Designing a minibinder for a MarR family regulator

An arginine on a target helix, met by an asparagine, a tryptophan and a phenylalanine of the binder, is the landmark of this arginine-rich site. The target is a DNA-binding MarR family transcriptional regulator from Stackebrandtia, and the binder has 64 residues and two helices. Every structure and binding effect described here is computed rather than measured.

Target: MARNDVLLELEEELQILIRKSRVAARGLASEVHPRLDRTAYPMLALLTRHPAMRISDIATALLLDKSTVSRQIDAAARLGLVSRVPDPTDARARLIELDPDAAEVIRRQRAERRSRLRDALSDWDSEELEELVRLLRKLYDSGL

Starting binder: GYDEILKFLADRIDELEAQRSRVAYDDKNGLSEPARLRVIAEYDRQMDILNDRWFAVMEAMKAS

Structure prediction before any mutation:
């Protein structure tokens, strides 16, 4: 198979993966709060892994502009899902902190996804899994 | 052909996502929160239908 044909096939498989991931994510945001917009969910998920972040650091991590992140935070704050707290290392700065109950919902959702992934890949040998991880990292490092 | 249909569906989904994004976070739309949520839910419903169609066409293409 010619290299350009393989690259086209790769693009198709990536589109399938992205769209399947979006389908699998249906309902995750509404389980946290029925009025939470699904596009704000990655911000909350980030905050379960990195408690208490500045808006600028959130924007950098999510590859979003600060105005978008600020609007997501304002919306989430109105729902009681996040709050602004003083940075203990710089009294002039504020950190965004996730509500503990929201964090617990997201941690359970993550654990369930890991369990489903484990089951779905149960017949893969360890070498296949390690190679997939290596190739995905190589793909990310290529600027994709 | 199948590629043209896939492209049309993908382009339409992207267009709906852009329209939805303007409603979700843009203060200038003038909608009440209940009205905004209903508009967003309708965009999501339409995108779900189109995504399901995209998968069906992709499966048909791979089977041919």
């Amino acid at each position: 198979m010619a290299r350009n044909d393989v690259l086209l096939e790769l693009e198709e498989e990536l589109q399938i993966l992205i769209r399947k991931s979006r389908v699998a994510a249906r309902g995750l945001a509404s389980e946290v709060h029925p009025r939470l917009d699904r596009t704000a969910y990655p911000m909350l998920a980030l905050l379960t892994r990195h408690p208490a972040m500045r808006i600028s650091d959130i924007a950098t991590a999510l590859l979003l502009d600060k105005s978008t992140v600020s609007r997501q935070i304002d919306a989430a704050a109105r729902l009681g899902l996040v709050s602004r707290v003083p940075d203990p290392t710089d009294a002039r700065a504020r950190l965004i902190e996730l509500d503990p109950d929201a964090a617990e919902v997201i941690r359970r959702q993550r654990a369930e996804r890991r369990s489903r992934l484990r089951d779905a890949l149960s017949d893969w040998d360890s070498e296949e899994l390690e190679e997939l991880v290596r190739l995905l990292r190589k793909l990310y490092d290529s600027g994709l | 052909g199948y590629d043209e249909i896939l492209k049309f569906l993908a382009d339409r989904i992207d267009e709906l996502e852009a329209q939805r994004s303007r409603v979700a976070y843009d203060d200038k739309n003038g909608l009440s929160e209940p009205a905004r949520l209903r508009v967003i839910a309708e965009y999501d419903r339409q995108m779900d239908i189109l995504n399901d169609r995209w998968f069906a066409v992709m499966e048909a293409m791979k089977a041919s």

Each step edits the best design so far and is compared with it.

What does D48E do, lengthening the binder's Asp48, which lies against the target's Arg26 in a salt bridge?

Result: Predicted affinity holds steady, and the edit is dropped. Glu48 makes the same contacts, so either acid seems to suit.

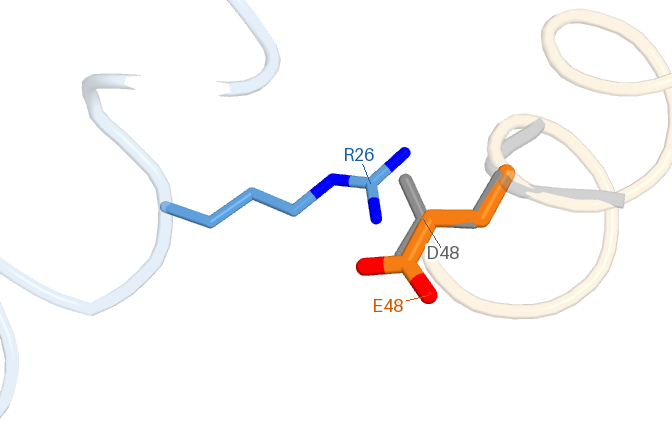
D48E beside the target's Arg26, with the old side chain gray, the new one orange and target residues blue. The close-ups each come from a single predicted structure, whose polar contacts are dashed; the text follows the consensus of the predictions, so the two can differ.

How does A10S fare, where Ala10 in the binder's first helix only grazes the target's Arg19?

Result: The prediction is about even, so Ala10 stays. Serine hydrogen bonds to Arg19, perhaps gaining no more than it loses by giving up water.

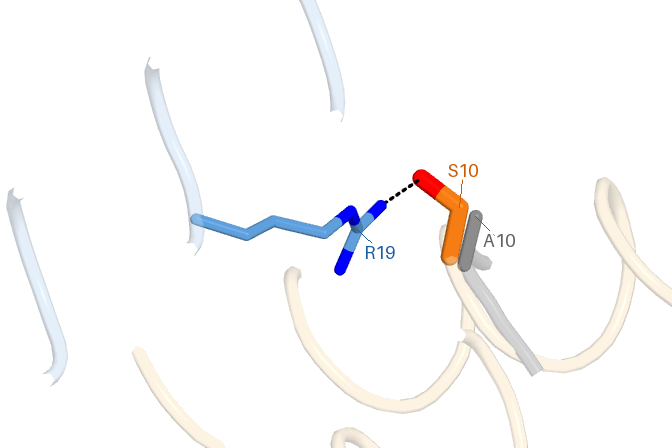
A10S near the target's Arg19.

What follows from F55M, given that the binder's Phe55 rests on the target's Arg19 and Lys20?

Result: Predicted binding hardly changes, and Phe55 remains. Methionine covers the same residues, suggesting that their carbon stems need a nonpolar partner but not necessarily a ring.

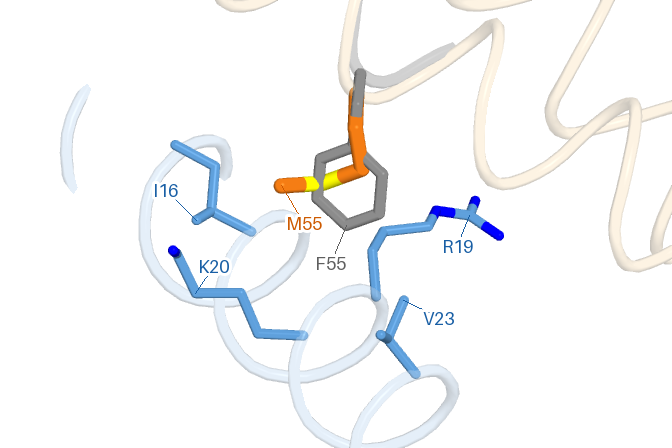
F55M among the target's Ile16, Arg19, Lys20 and Val23.

What happens with E17F, which replaces the binder's Glu17, a salt bridge partner of the target's Arg38?

Result: Predicted affinity falls sharply, and the edit is discarded. No reliable binding arrangement emerges. The likely cause is a bulky, uncharged ring where the arginine had an opposite charge.

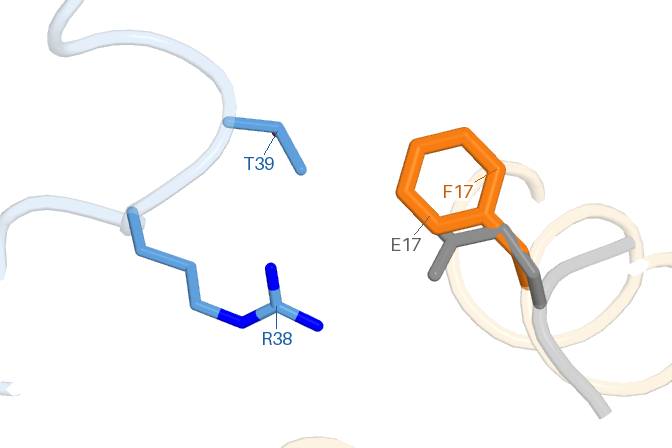
E17F by the target's Arg38 and Thr39.

How does M61K fare near the end of the binder's second helix, where Met61 just brushes the target's Glu12?

Result: The variant is predicted to bind better and becomes the best design so far. Lys61 forms a salt bridge with Glu12, probably making use of a charge that methionine could not pair with. The binder's Asn51 also settles against the target's Arg19.

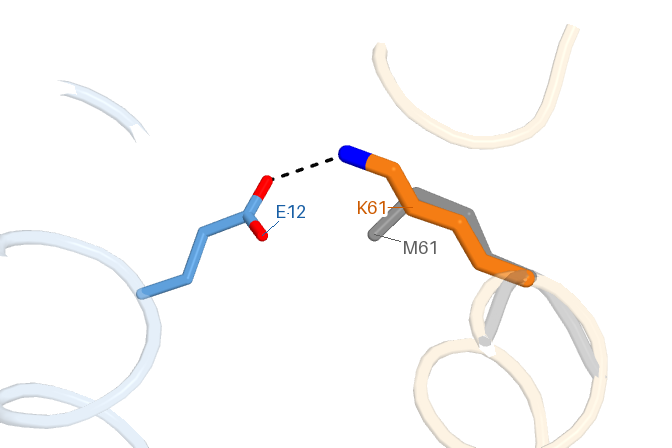
M61K opposite the target's Glu12.

What about K62Y next door, where the binder's Lys62 forms a salt bridge with the target's Glu13?

Result: The edit is expected to hurt, so Lys62 stays. Tyrosine hydrogen bonds to Glu13, but a neutral hydroxyl is probably a poor substitute for a positive charge.

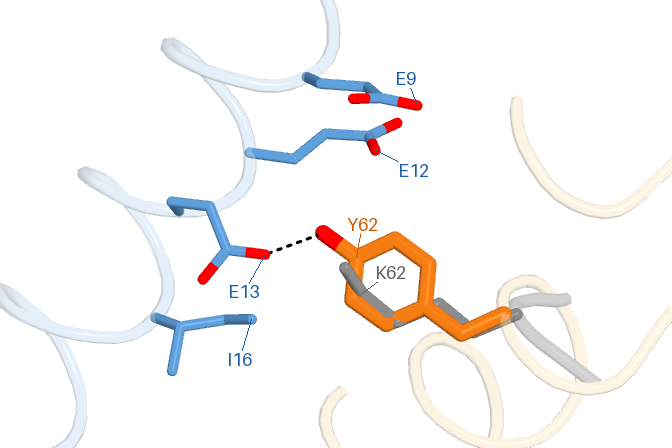
K62Y near the target's Glu9, Glu12, Glu13 and Ile16.

How do A18K, L37M, N51D and K62R act together? The binder's Ala18 has no lasting target contact, while Leu37 lies on the target's Arg35, Asn51 hydrogen bonds to Arg19, and Lys62 pairs with Glu13.

Result: This set comes out behind in the prediction and is dropped. Lys18 stays free, Met37 keeps Arg35, Asp51 bridges to Arg19 and Arg22, and Arg62 keeps Glu13 while reaching Ile16. These favorable-looking contacts leave the decline unexplained, although the binder's Tyr25 loses its hold on the target's Ala40 backbone and Ala75.

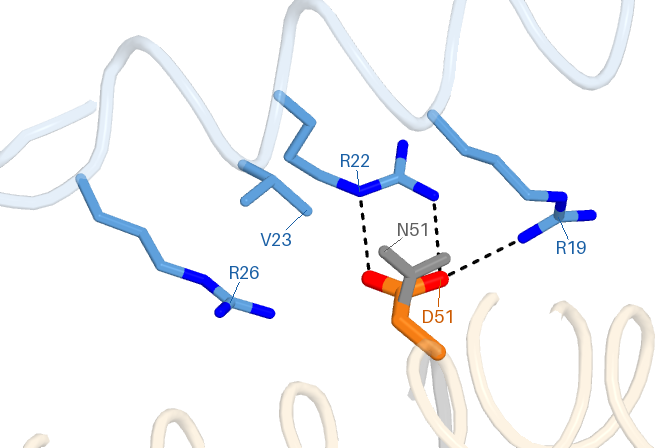
N51D facing the target's Arg19, Arg22, Val23 and Arg26.

What comes of G1M, E17D, E42I and K62R? The binder's Gly1 and Glu42 make no steady contact, while Glu17 and Lys62 pair with the target's Arg38 and Glu13.

Result: Predicted affinity falls, and none is kept. Both salt bridges survive, and Met1 and Ile42 stay off the target, so the contacts give no clear cause. K62R appears in this step and the previous one, but is never tested alone.

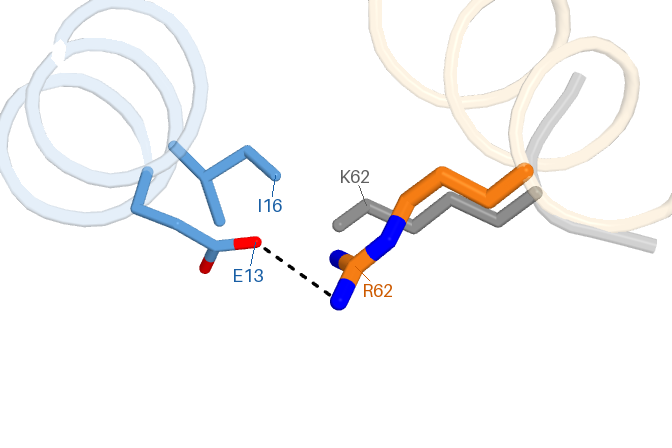
K62R beside the target's Glu13 and Ile16.

What do E17R, Y25N, D48Q and K62I do? The binder's Glu17, Asp48 and Lys62 pair with the target's Arg38, Arg26 and Glu13. Its Tyr25 hydrogen bonds to Asp37, Thr39 and the Ala40 backbone, and lies against Asp37, Arg71, Gln72 and Ala75.

Result: The variant is predicted to bind far worse and is discarded. It has no dependable docking position. Reversing one charge, erasing others and removing the ring could each contribute.

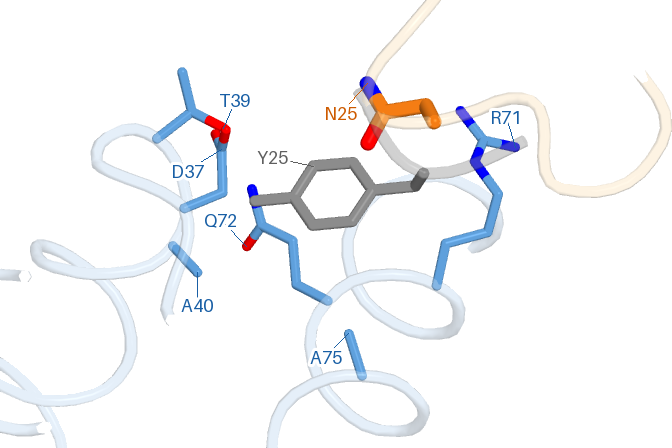
Y25N overlaid on the earlier design's pose, with the target's Asp37, Thr39, Ala40, Arg71, Gln72 and Ala75.

How do Y25L, D27E, D44R and K62N fare? The binder's Tyr25 has the contacts just described, Asp27 in its loop has no steady partner, and Asp44 and Lys62 pair with the target's Arg38 and Glu13.

Result: They come out far behind in the prediction and are dropped. The binder shifts, with Leu25 skimming Ala75 and Arg78, Arg44 hydrogen bonding to Ser30, and Asn62 grazing Glu12 and Ile16. Glu27 gains a salt bridge with Arg78, which apparently cannot offset the lost ring and charge pairs.

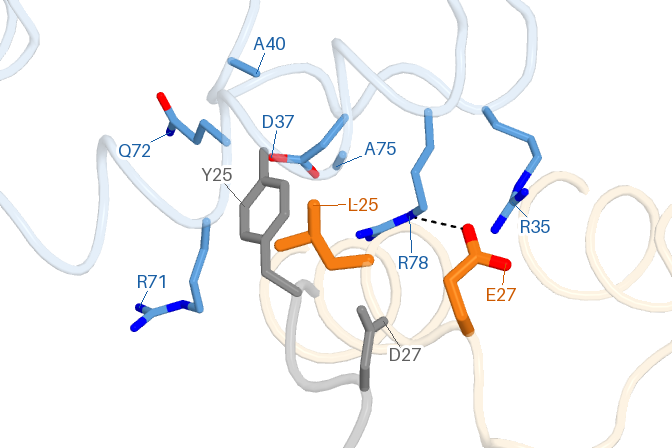
Y25L and D27E with the target's Arg35, Asp37, Ala40, Arg71, Gln72, Ala75 and Arg78.

What is the effect of M47I, where the binder's Met47 only brushes the target's Arg38?

Result: Predicted affinity stays about level, and Met47 remains. Isoleucine is equally peripheral. The binder's Tyr25 loses the target's Ala75 here too, so that loss alone probably does not explain earlier declines.

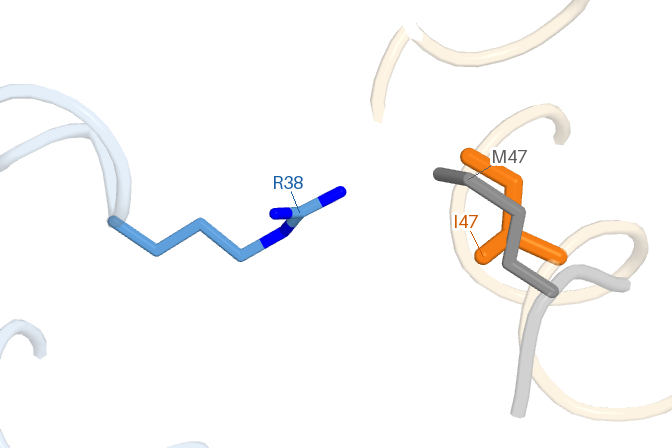
M47I near the target's Arg38.

What does S64A do at the binder's tail, where Ser64 has no steady target contact?

Result: The prediction scarcely moves, and the edit is set aside. Alanine likewise finds no partner, as might be expected of a loose chain end.

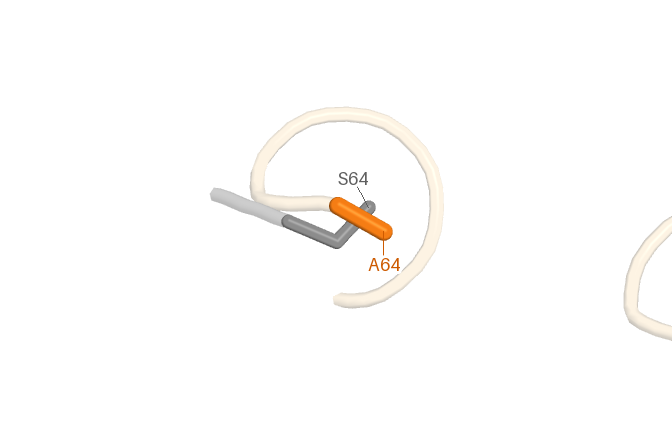
S64A, with no target residue close enough to show.

How do R12Q, R36K, D52A and S64A combine? The binder's Arg12, Arg36 and Ser64 have no lasting target contacts, while Asp52 forms a salt bridge with the target's Arg26.

Result: Predicted affinity rises, and all four are carried into the best design so far. Gln12, Ala52 and Ala64 have no steady partners, and Lys36 sits near the like charge of the target's Arg35. The gain may instead come from a shift of the whole binder. Its Asp14 now pairs with Arg22, and its Glu17 lies against Arg38. Its Arg20 leaves Asp37 and the repelling Arg38 to hydrogen bond with the Pro34 backbone. No single edit can be credited.

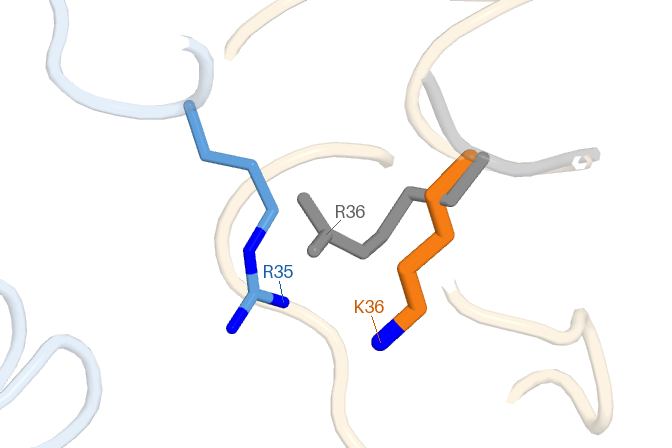
R36K near the target's Arg35, with the old binder overlaid on the new pose.

What follows from D14E, R20A, Y25F and D27E? The binder's Asp14 and Asp27 now pair with the target's Arg22 and Arg78, and Arg20 hydrogen bonds to the backbone of Pro34 and Arg35. Tyr25 bonds to the Asp37 backbone and rests on Asp37, Ala75 and Leu79.

Result: Predicted affinity drops steeply, and the set is discarded. Glu27 keeps Arg78, but Glu14 hardly reaches Arg22, Ala20 loses contact, and Phe25 retains only its packing with Asp37 and Ala75. Losing the hydrogen bonds to the target's loop is a plausible part of the cost.

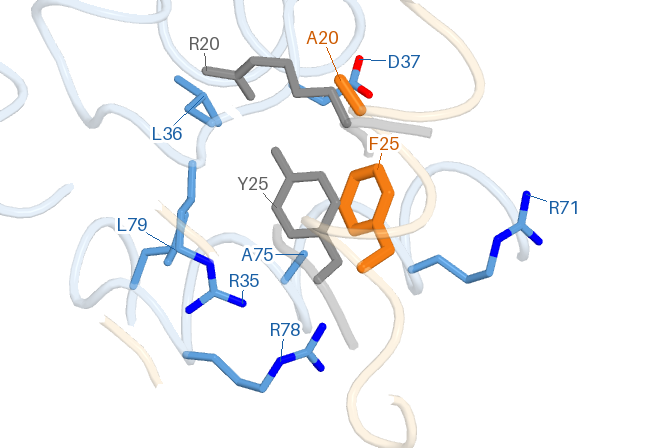
Y25F and R20A with the target's Arg35, Leu36, Asp37, Arg71, Ala75, Arg78 and Leu79.

What about E17D, D48W, N51W and M58H? The binder's Glu17 pairs with the target's Arg22 and Arg38, and Asp48 with Arg26. Asn51 bonds to Arg19 and touches Val23, while Met58 covers Glu12, Gln15 and Ile16.

Result: The combination is expected to hurt greatly and is dropped. No trustworthy complex is predicted. The tryptophans may crowd the target's helix, though the shorter acid and polar histidine could also matter.

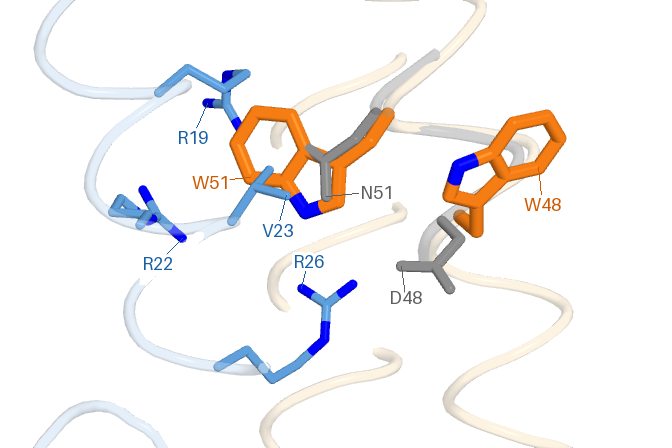
N51W and D48W overlaid on the earlier design's pose, with the target's Arg19, Arg22, Val23 and Arg26.

How does F55W fare, enlarging the binder's Phe55 where it rests on the target's Arg19 and Lys20?

Result: It comes out far behind in the prediction, so Phe55 stays. Trp55 also reaches Ile16, but the binder shifts. Its Asp14 loses Arg22, and its Arg20 leaves Pro34 and returns beside Arg38. Since methionine was tolerated earlier, excess bulk is the likely problem.

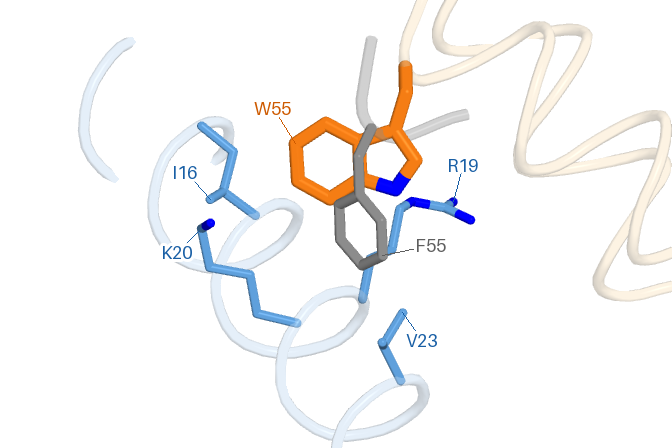
F55W among the target's Ile16, Arg19, Lys20 and Val23.

The best design overall carries M61K together with R12Q, R36K, D52A and S64A. It is predicted to bind far better than the start, with a confidently modelled interface.

Final binder: GYDEILKFLADQIDELEAQRSRVAYDDKNGLSEPAKLRVIAEYDRQMDILNARWFAVMEAKKAA

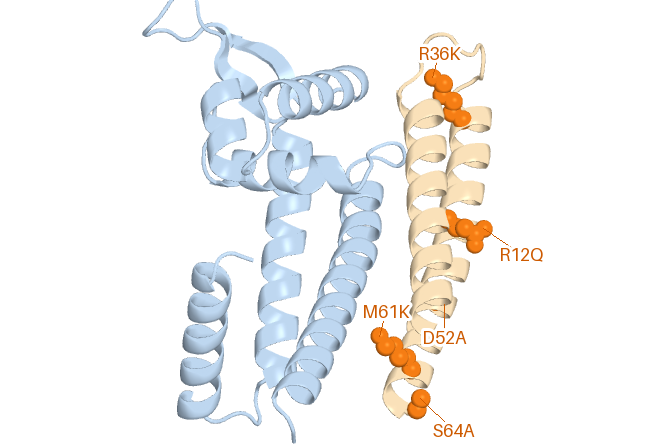
The final complex, with the target pale blue, the binder pale orange and side chains that differ from the start as orange spheres.

The predictions favor a binder that matches this target's charges. Acids at binder positions 14, 17, 27, 33, 44 and 48 meet the target's Arg22, Arg26, Arg35, Arg38 and Arg78, while lysines at 61 and 62 meet Glu12 and Glu13. Single edits support the charges at 17, 61 and 62 most directly.

The binder's Trp54, Phe55 and Met58 provide nonpolar cover along the target helix from Glu12 to Lys20, with Asn51 hydrogen bonding to Arg19. Its Arg20 and Tyr25 hold the backbone of the target's loop, although their value is inferred only from combined edits.

The predictions argue against aromatic replacements for the charges at 17 and 62, and against tryptophan at 55. They also caution against counting on an added hydrogen bond or salt bridge without checking how the whole binder sits.